The target is an MBL fold metallo-hydrolase from Saliphagus.

Target sequence: MPLRCGPVTVERLGPTTVRLAARTGVVVYLDPAGDVGEPRDGDLVLVTERPDPDAIARIAREDALVAIPEGIDPSGLDRPVERVAPGESFLVGPLDLHTTPAGGADGRATGCGYALTMDGVTAFWPGRTAVFDSHRTMSVDLLLAPVGLEGAMDRRAAADLAETLDLDLVVPVGSESAVDVESFVVDVATRGIPIALEPPAES

Starting minibinder sequence: MKKFWEKVRELLEEGKARVIPYGNSIAVEVNGYVVPLSNPDDYAVIDKDGNVYELENYTEDEVEEFALELIEEIEEEQ

In silico complex, binder last:
């Protein structure tokens, strides 16, 4: 059975690939890559890093919106893309989408993460990023916590962020290392924060 | 549940435990035996006989004690 946060279904399809589905049937893919996901069922595709054009072509509906940060090369995509910068908000059908800063510890945003509200649940995928001050003041129900991504927030910073956000559920995303994930789980659970594991569909 | 998680961290470092998916939550596996726990607001322990100890009927301290006792029983079977 897929993992859920309220009415939202969460499926981890690869190390950093997540599929979110609303009760209404709206589907969002975060960083689709590889041969995973359902053919042509994605209504929205959110990219934090280099896009995988074949994966996007497979899972995106014909009229899906594909969001790509301004600093990422969109070459190879056979459809229009929405170029995004941090701190933007827009509606995509019934979805409320907010872009967040992504970048290294120097505080300079070189890319975007995403906060997406669907069916009253705000899911936050920060991407490969250190913690920015603006991350700490968001209203978030579900944190897809980057764990074990080089150049991103470390395990303690991710747990501190989760505690600050006062959220409903944390799901680690990124690392396939059992040790990294287990250490993170204990850090989060010790703080009394709800946490679940979603193994990738291919694992 | 502080003492429980301290014990779990110790077991993880020794290679004697794993954290695994369990429904909309997690569970701890110790020496091949699963100690199912819900998220912090719904902690429950299921013993070897299938008795359920959950916060609806017990305090957090009692659930923690049951979890630690179960882990000790599992370790003693080795």
């Amino acid at each position: 059975m897929p993992l859920r946060c309220g009415p939202v279904t969460v499926e981890r399809l690869g190390p950093t690939t997540v599929r979110l589905a609303a009760r209404t049937g709206v589907v969002v893919y975060l960083d689709p890559a590889g041969d995973v996901g359902e053919p042509r069922d994605g209504d929205l595709v959110l990219v934090t890093e280099r896009p995988d054009p074949d994966a996007i072509a497979r899972i995106a509906r014909e009229d899906a919106l594909v969001a790509i940060p301004e600093g990422i090369d969109p070459s190879g995509l056979d459809r229009p893309v929405e170029r995004v910068a941090p701190g933007e908000s827009f509606l995509v059908g019934p979805l409320d989408l907010h872009t967040t800063p992504a970048g290294g510890a120097d505080g300079r945003a070189t890319g975007c993460g995403y906060a997406l509200t669907m069916d009253g649940v705000t899911a936050f995928w920060p991407g490969r990023t250190a913690v920015f001050d603006s991350h700490r003041t968001m209203s978030v129900d579900l944190l897809l916590a980057p764990v074990g991504l080089e150049g991103a927030m470390d395990r303690r910073a991710a747990a501190d962020l989760a505690e600050t956000l006062d959220l409903d559920l944390v799901v680690p995303v990124g690392s396939e290392s059992a040790v990294d994930v287990e250490s993170f789980v204990v850090d989060v659970a010790t703080r009394g924060i709800p946490i679940a594991l979603e193994p990738p569909a291919e694992s | 549940m502080k003492k429980f998680w301290e014990k779990v961290r110790e077991l993880l470092e020794e290679g004697k435990a794993r954290v695994i998916p369990y429904g909309n939550s997690i569970a701890v596996e110790v020496n091949g035996y699963v100690v199912p726990l819900s998220n912090p607001d719904d902690y429950a322990v299921i013993d070897k006989d299938g008795n359920v100890y959950e916060l609806e009927n017990y305090t957090e301290d009692e659930v923690e004690e049951f979890a630690l006792e179960l882990i000790e029983e599992i370790e003693e079977e080795q």

Every structure and every effect on binding described here is computed, and none has been measured.

## Mutant 1: P36S

What does P36S do in the third strand of the starting binder?

Result: The mutant ranks far better and becomes the current lead. Neither residue keeps a contact with the target, and binder W5 loses its contact with target V186, so the interface does not explain the gain. Serine may suit the strand better because it has the backbone NH that proline lacks.

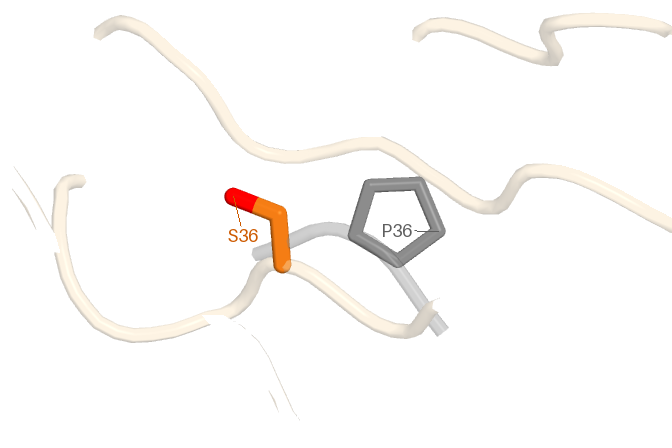
Binder mutation P36S, with the old side chain gray and the new one orange; target residues, blue in other close-ups, are too distant to appear. Each close-up shows one of several predicted models, with close polar atoms joined by dashes; the text goes by what most predictions agree on, which may be fewer bonds.

## Mutant 2: S25A

With P36S carried forward, how does S25A fare in the second strand?

Result: It ranks worse than the current lead. Serine and alanine both just graze target I195, A196 and L197, leaving no clear reason for the drop.

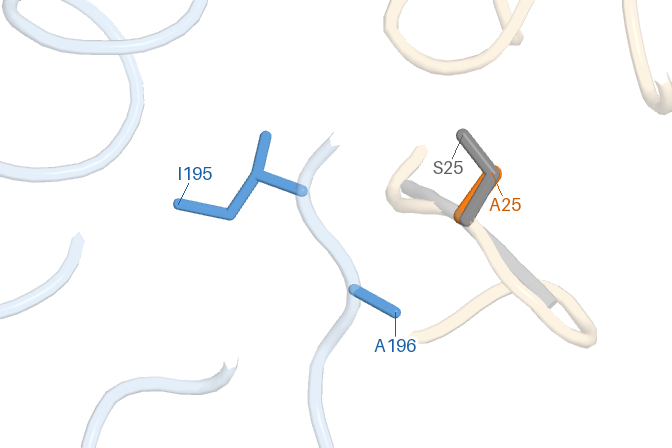
Binder mutation S25A beside target I195 and A196.

## Mutant 3: L12K

What happens when L12K adds a positive charge to the first helix?

Result: The predicted effect is negative. Leucine rests against target E182. Lysine keeps that contact and also touches and hydrogen-bonds to target S183, while binder R18 gains a salt bridge to target E182. These polar additions may not repay the cost of restraining and desolvating a lysine.

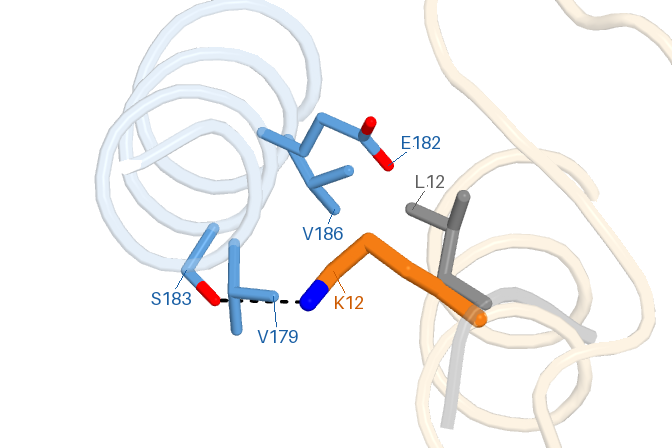
Binder mutation L12K with target V179, E182, S183 and V186.

## Mutant 4: R18H and N24D

How do R18H in the first strand and N24D in the following loop fare together?

Result: The pair ranks far worse. Binder position 18 only brushes target E182 either way. Binder N24 lies against target L3 and R4 and hydrogen-bonds to the R4 backbone, whereas aspartate makes only faint contacts, though binder S25 gains a bond to the target I195 backbone. Losing asparagine's hydrogen-bond donor may matter, but neither mutation is tested alone.

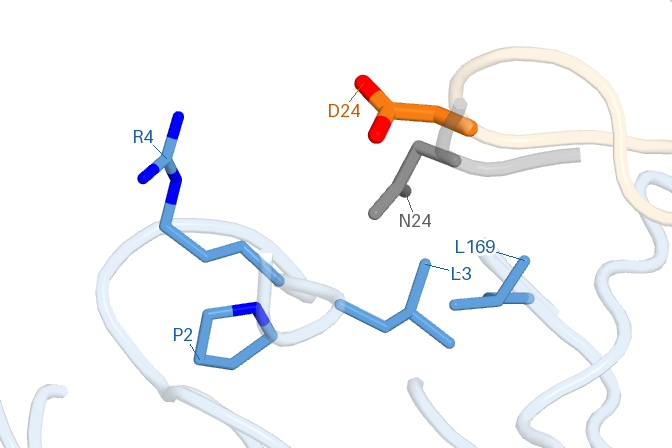
Binder mutation N24D with target P2, L3, R4 and L169.

## Mutant 5: F66Y

What comes of adding a hydroxyl to the second helix with F66Y?

Result: The ranking is about the same, and the current lead stays. Neither ring has a lasting contact with the target, which fits the neutral outcome.

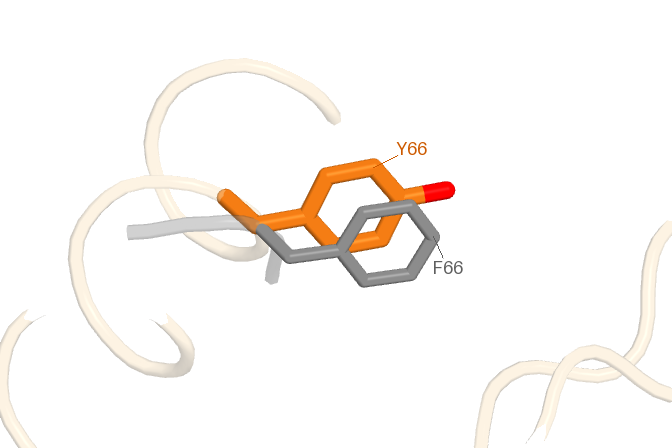
Binder mutation F66Y, with no target residue near enough to show.

## Mutant 6: R9H

How does the binder respond to R9H in the first helix?

Result: It underperforms in silico by a wide margin. Arginine lies along target V186 and forms a salt bridge with target D187, while histidine only skims V186. Shorter and mostly uncharged, histidine probably cannot supply either the reach or the charge.

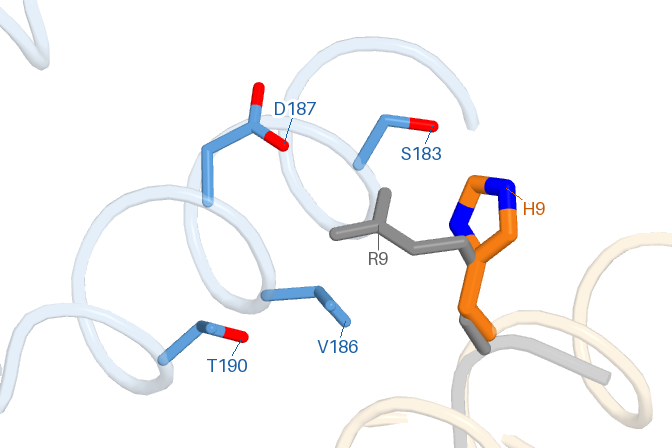
Binder mutation R9H with target S183, V186, D187 and T190.

## Mutant 7: I26L

What does exchanging isomers with I26L do in the second strand?

Result: The predicted effect is strongly negative. Isoleucine nestles against target V185, I195, A196 and L197. Leucine retains only I195, although binder W5 regains target V186. The two side chains are similarly hydrophobic, so this patch seems sensitive to where they branch.

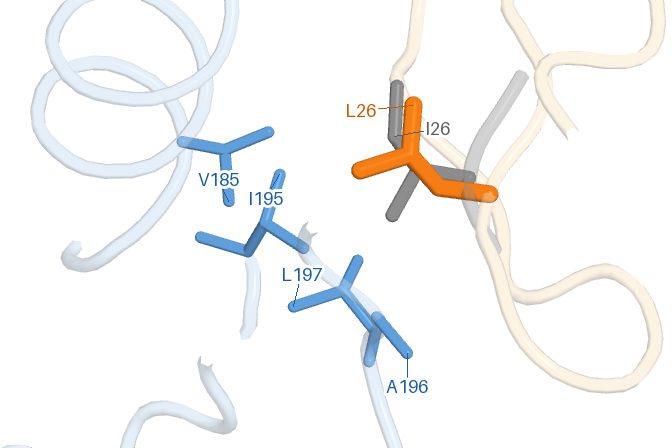
Binder mutation I26L with target V185, I195, A196 and L197.

## Mutant 8: P21A

What follows from P21A in the first strand?

Result: This mutant ranks far worse. Proline meets target L197 and P199, but alanine reaches only P199. Binder N24 also stops leaning on target R4, while binder W5 gains target V185 and V186. The proline ring may both cover nonpolar surface and orient the loop after it.

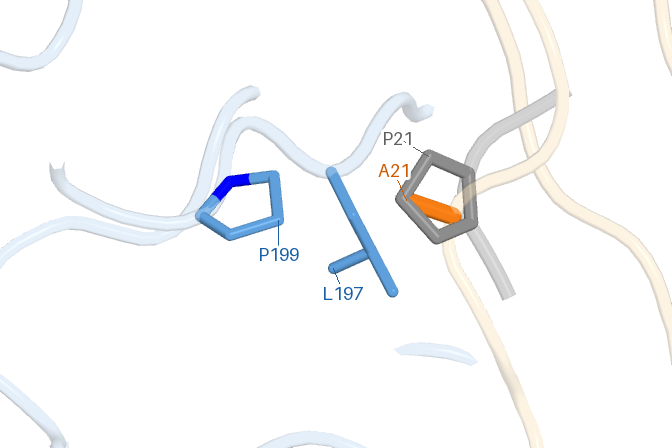
Binder mutation P21A beside target L197 and P199.

## Mutant 9: W5M and G23E

What is the effect of pairing W5M in the first helix with the loop mutation G23E?

Result: Together they rank far worse. In the current lead, binder W5 covers target A189 and T190, and binder G23 grazes target L3. The mutant cannot be placed reliably on the target, so its contacts are unknown. Losing the large ring or crowding the loop could each contribute.

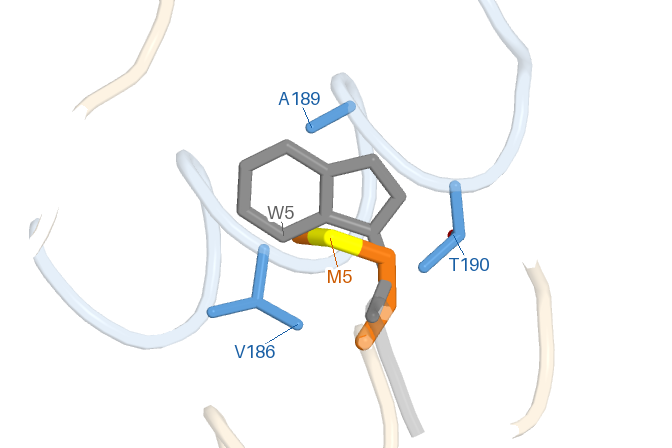
Binder mutation W5M with target V186, A189 and T190.

## Mutant 10: N24H

How does the loop mutation N24H compare with the current lead?

Result: It heavily underperforms in silico. Histidine touches target M1, P2 and L3 and hydrogen-bonds to their backbone, but gives up asparagine's bond to target R4. Binder I26 also loses target V185. Where the loop attaches may matter more than how many bonds it makes.

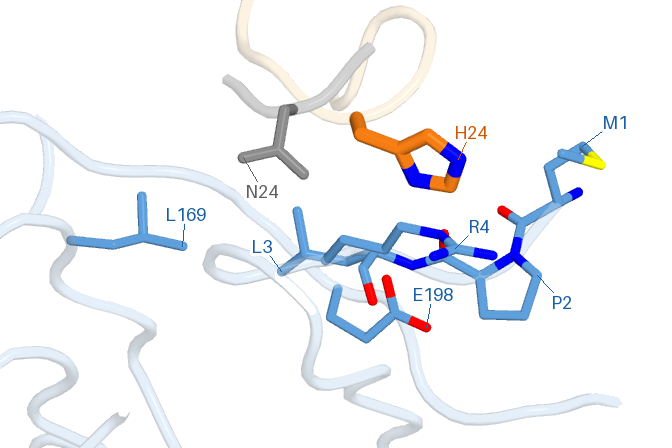
Binder mutation N24H with target M1, P2, L3, R4, L169 and E198.

## Mutant 11: L12I

What does L12I do in the first helix?

Result: The mutant ranks worse. Both residues sit against target E182, and binder W5 regains target V186, so the contacts offer no clear cause. Isoleucine's branching near the backbone may suit the helix less well.

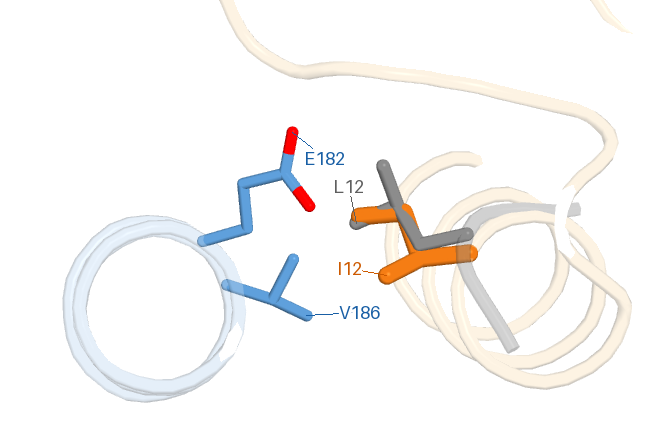
Binder mutation L12I beside target E182 and V186.

## Mutant 12: S38N and E56K

How do the loop mutations S38N and E56K fare together?

Result: The pair ranks better and joins P36S in the current lead. Binder S38 only brushes target I195, whereas asparagine hydrogen-bonds to the backbone of target I193 and I195 and rests on P194. Its longer amide side chain seems well suited to this exposed backbone. Binder position 56 has no persistent target contact before or after, but neither mutation is isolated, so the credit belongs to the pair.

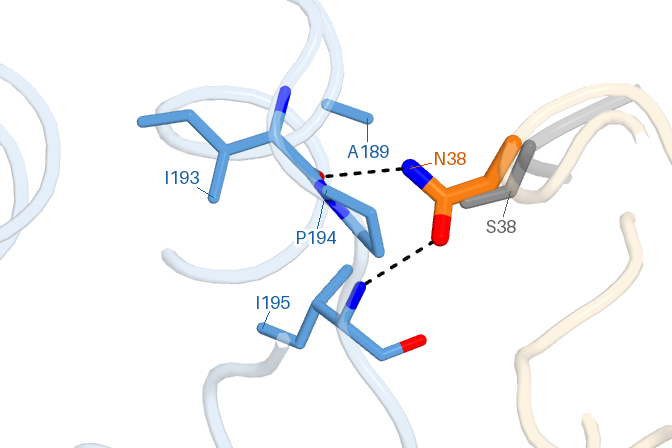
Binder mutation S38N with target A189, I193, P194 and I195.

## Mutant 13: R9I and I26F

What happens with R9I in the first helix and I26F in the second strand?

Result: The predicted effect is large and negative. In the current lead, binder R9 engages target V186 and D187, and binder I26 meets target V185, A196 and L197. The mutant's placement is too uncertain to assign contacts. Isoleucine cannot form the salt bridge and phenylalanine may be too bulky, but their effects cannot be separated.

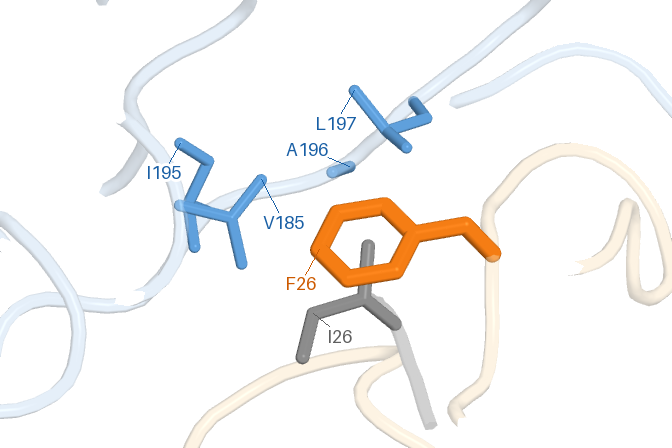
Binder mutation I26F, laid onto the earlier design's pose, with target V185, I195, A196 and L197.

## Mutant 14: P40G

What does the loop mutation P40G change?

Result: It underperforms the current lead in silico. Neither residue holds a target contact here, yet binder N38 loses its hold on target I193, P194 and I195, while binder S25 gains a backbone hydrogen bond with target L197. Proline probably steadies the loop that presents N38.

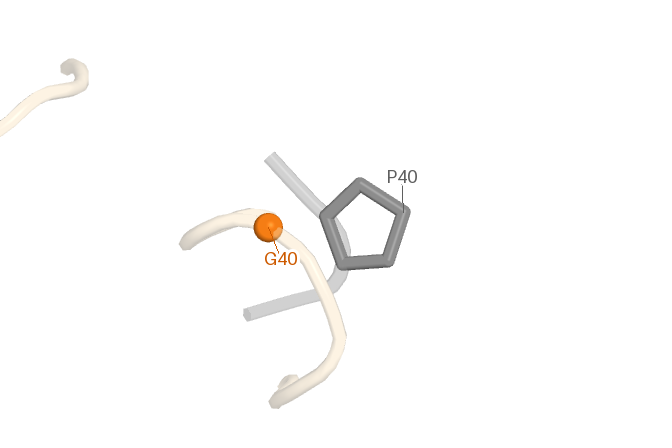
Binder mutation P40G, with no target residue close enough to draw.

## Mutant 15: I26V

How does the smaller side chain of I26V fare in the second strand?

Result: The predicted effect is about neutral, and the current lead keeps isoleucine. Valine preserves the contacts with target V185, A196 and L197 and also meets I195. Both residues branch at the beta carbon, which may be the feature leucine and phenylalanine lack.

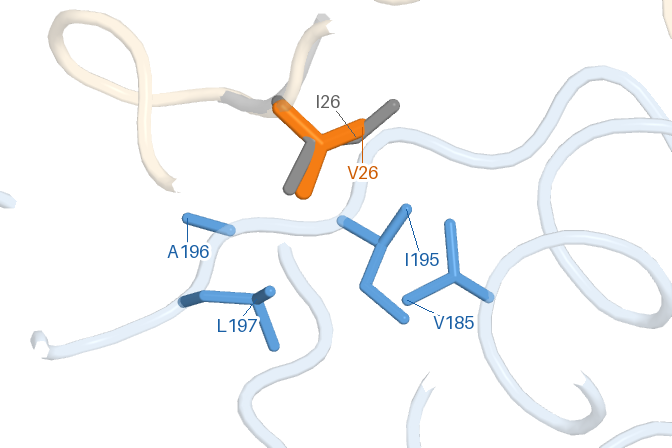
Binder mutation I26V with target V185, I195, A196 and L197.

## Mutant 16: V19I and N24L

What comes of combining V19I in the first strand with the loop mutation N24L?

Result: The combination ranks worse. Binder I19 keeps valine's backbone hydrogen bond to target E182 and its contacts with E182 and V185. Binder L24 loses the bond to target R4 and only skims target L3, L169 and A196, while binder I26 loses A196. The contacts point toward the loop change, but neither mutation is tested alone.

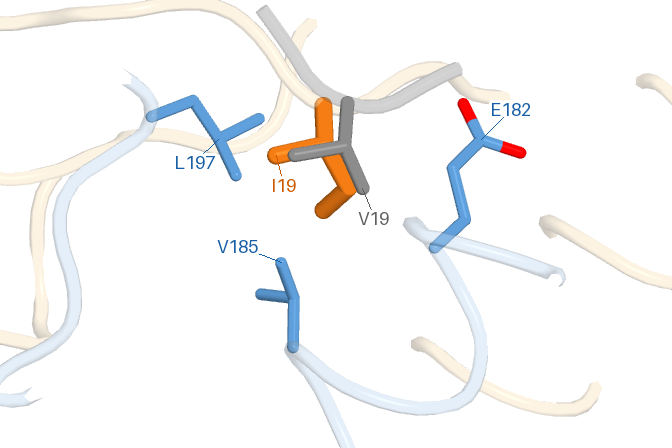
Binder mutation V19I with target E182, V185 and L197.

## The final design

The best design overall carries P36S, S38N and E56K. It ranks far better than the start, and its interface is predicted with confidence.

Final sequence: MKKFWEKVRELLEEGKARVIPYGNSIAVEVNGYVVSLNNPDDYAVIDKDGNVYELKNYTEDEVEEFALELIEEIEEEQ

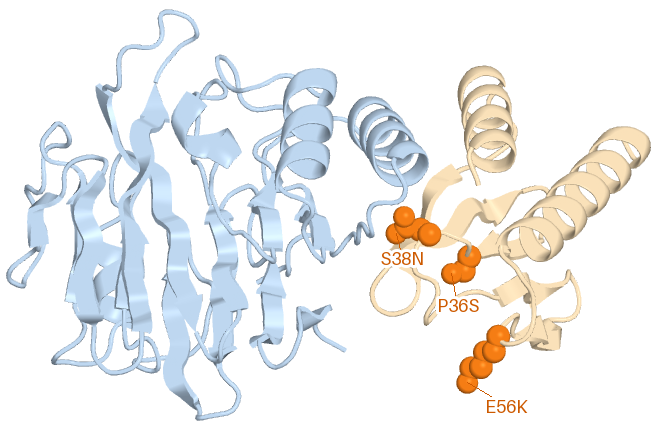
The final complex, with the target pale blue, the binder pale orange, and the side chains changed by P36S, S38N and E56K as orange spheres.

## What does this target want from a binder?

The predictions favor a beta-branched hydrophobic residue, isoleucine or valine, at binder position 26, against target V185, A196 and L197. Nearby, they favor binder V19 against target E182 and V185, with its backbone bonded to E182, and binder P21 against target P199. Along the first helix, the favored design sets binder W5 on target A189 and T190, binder L12 on target E182, and the long, positive binder R9 across target V186 to D187.

In the loops, the predictions favor asparagines that bond to the target's backbone: binder N24 to target R4, and binder N38, tested only alongside E56K, to target I193 and I195. Behind these contacts, they favor serine over proline at binder position 36 and proline over glycine at 40.

The modelled results argue against leucine at binder position 26, histidine at 9 or 24, alanine at 21 or 25, and lysine or isoleucine at 12. Extra hydrogen bonds alone do not assure better predicted binding, especially when they displace existing contacts.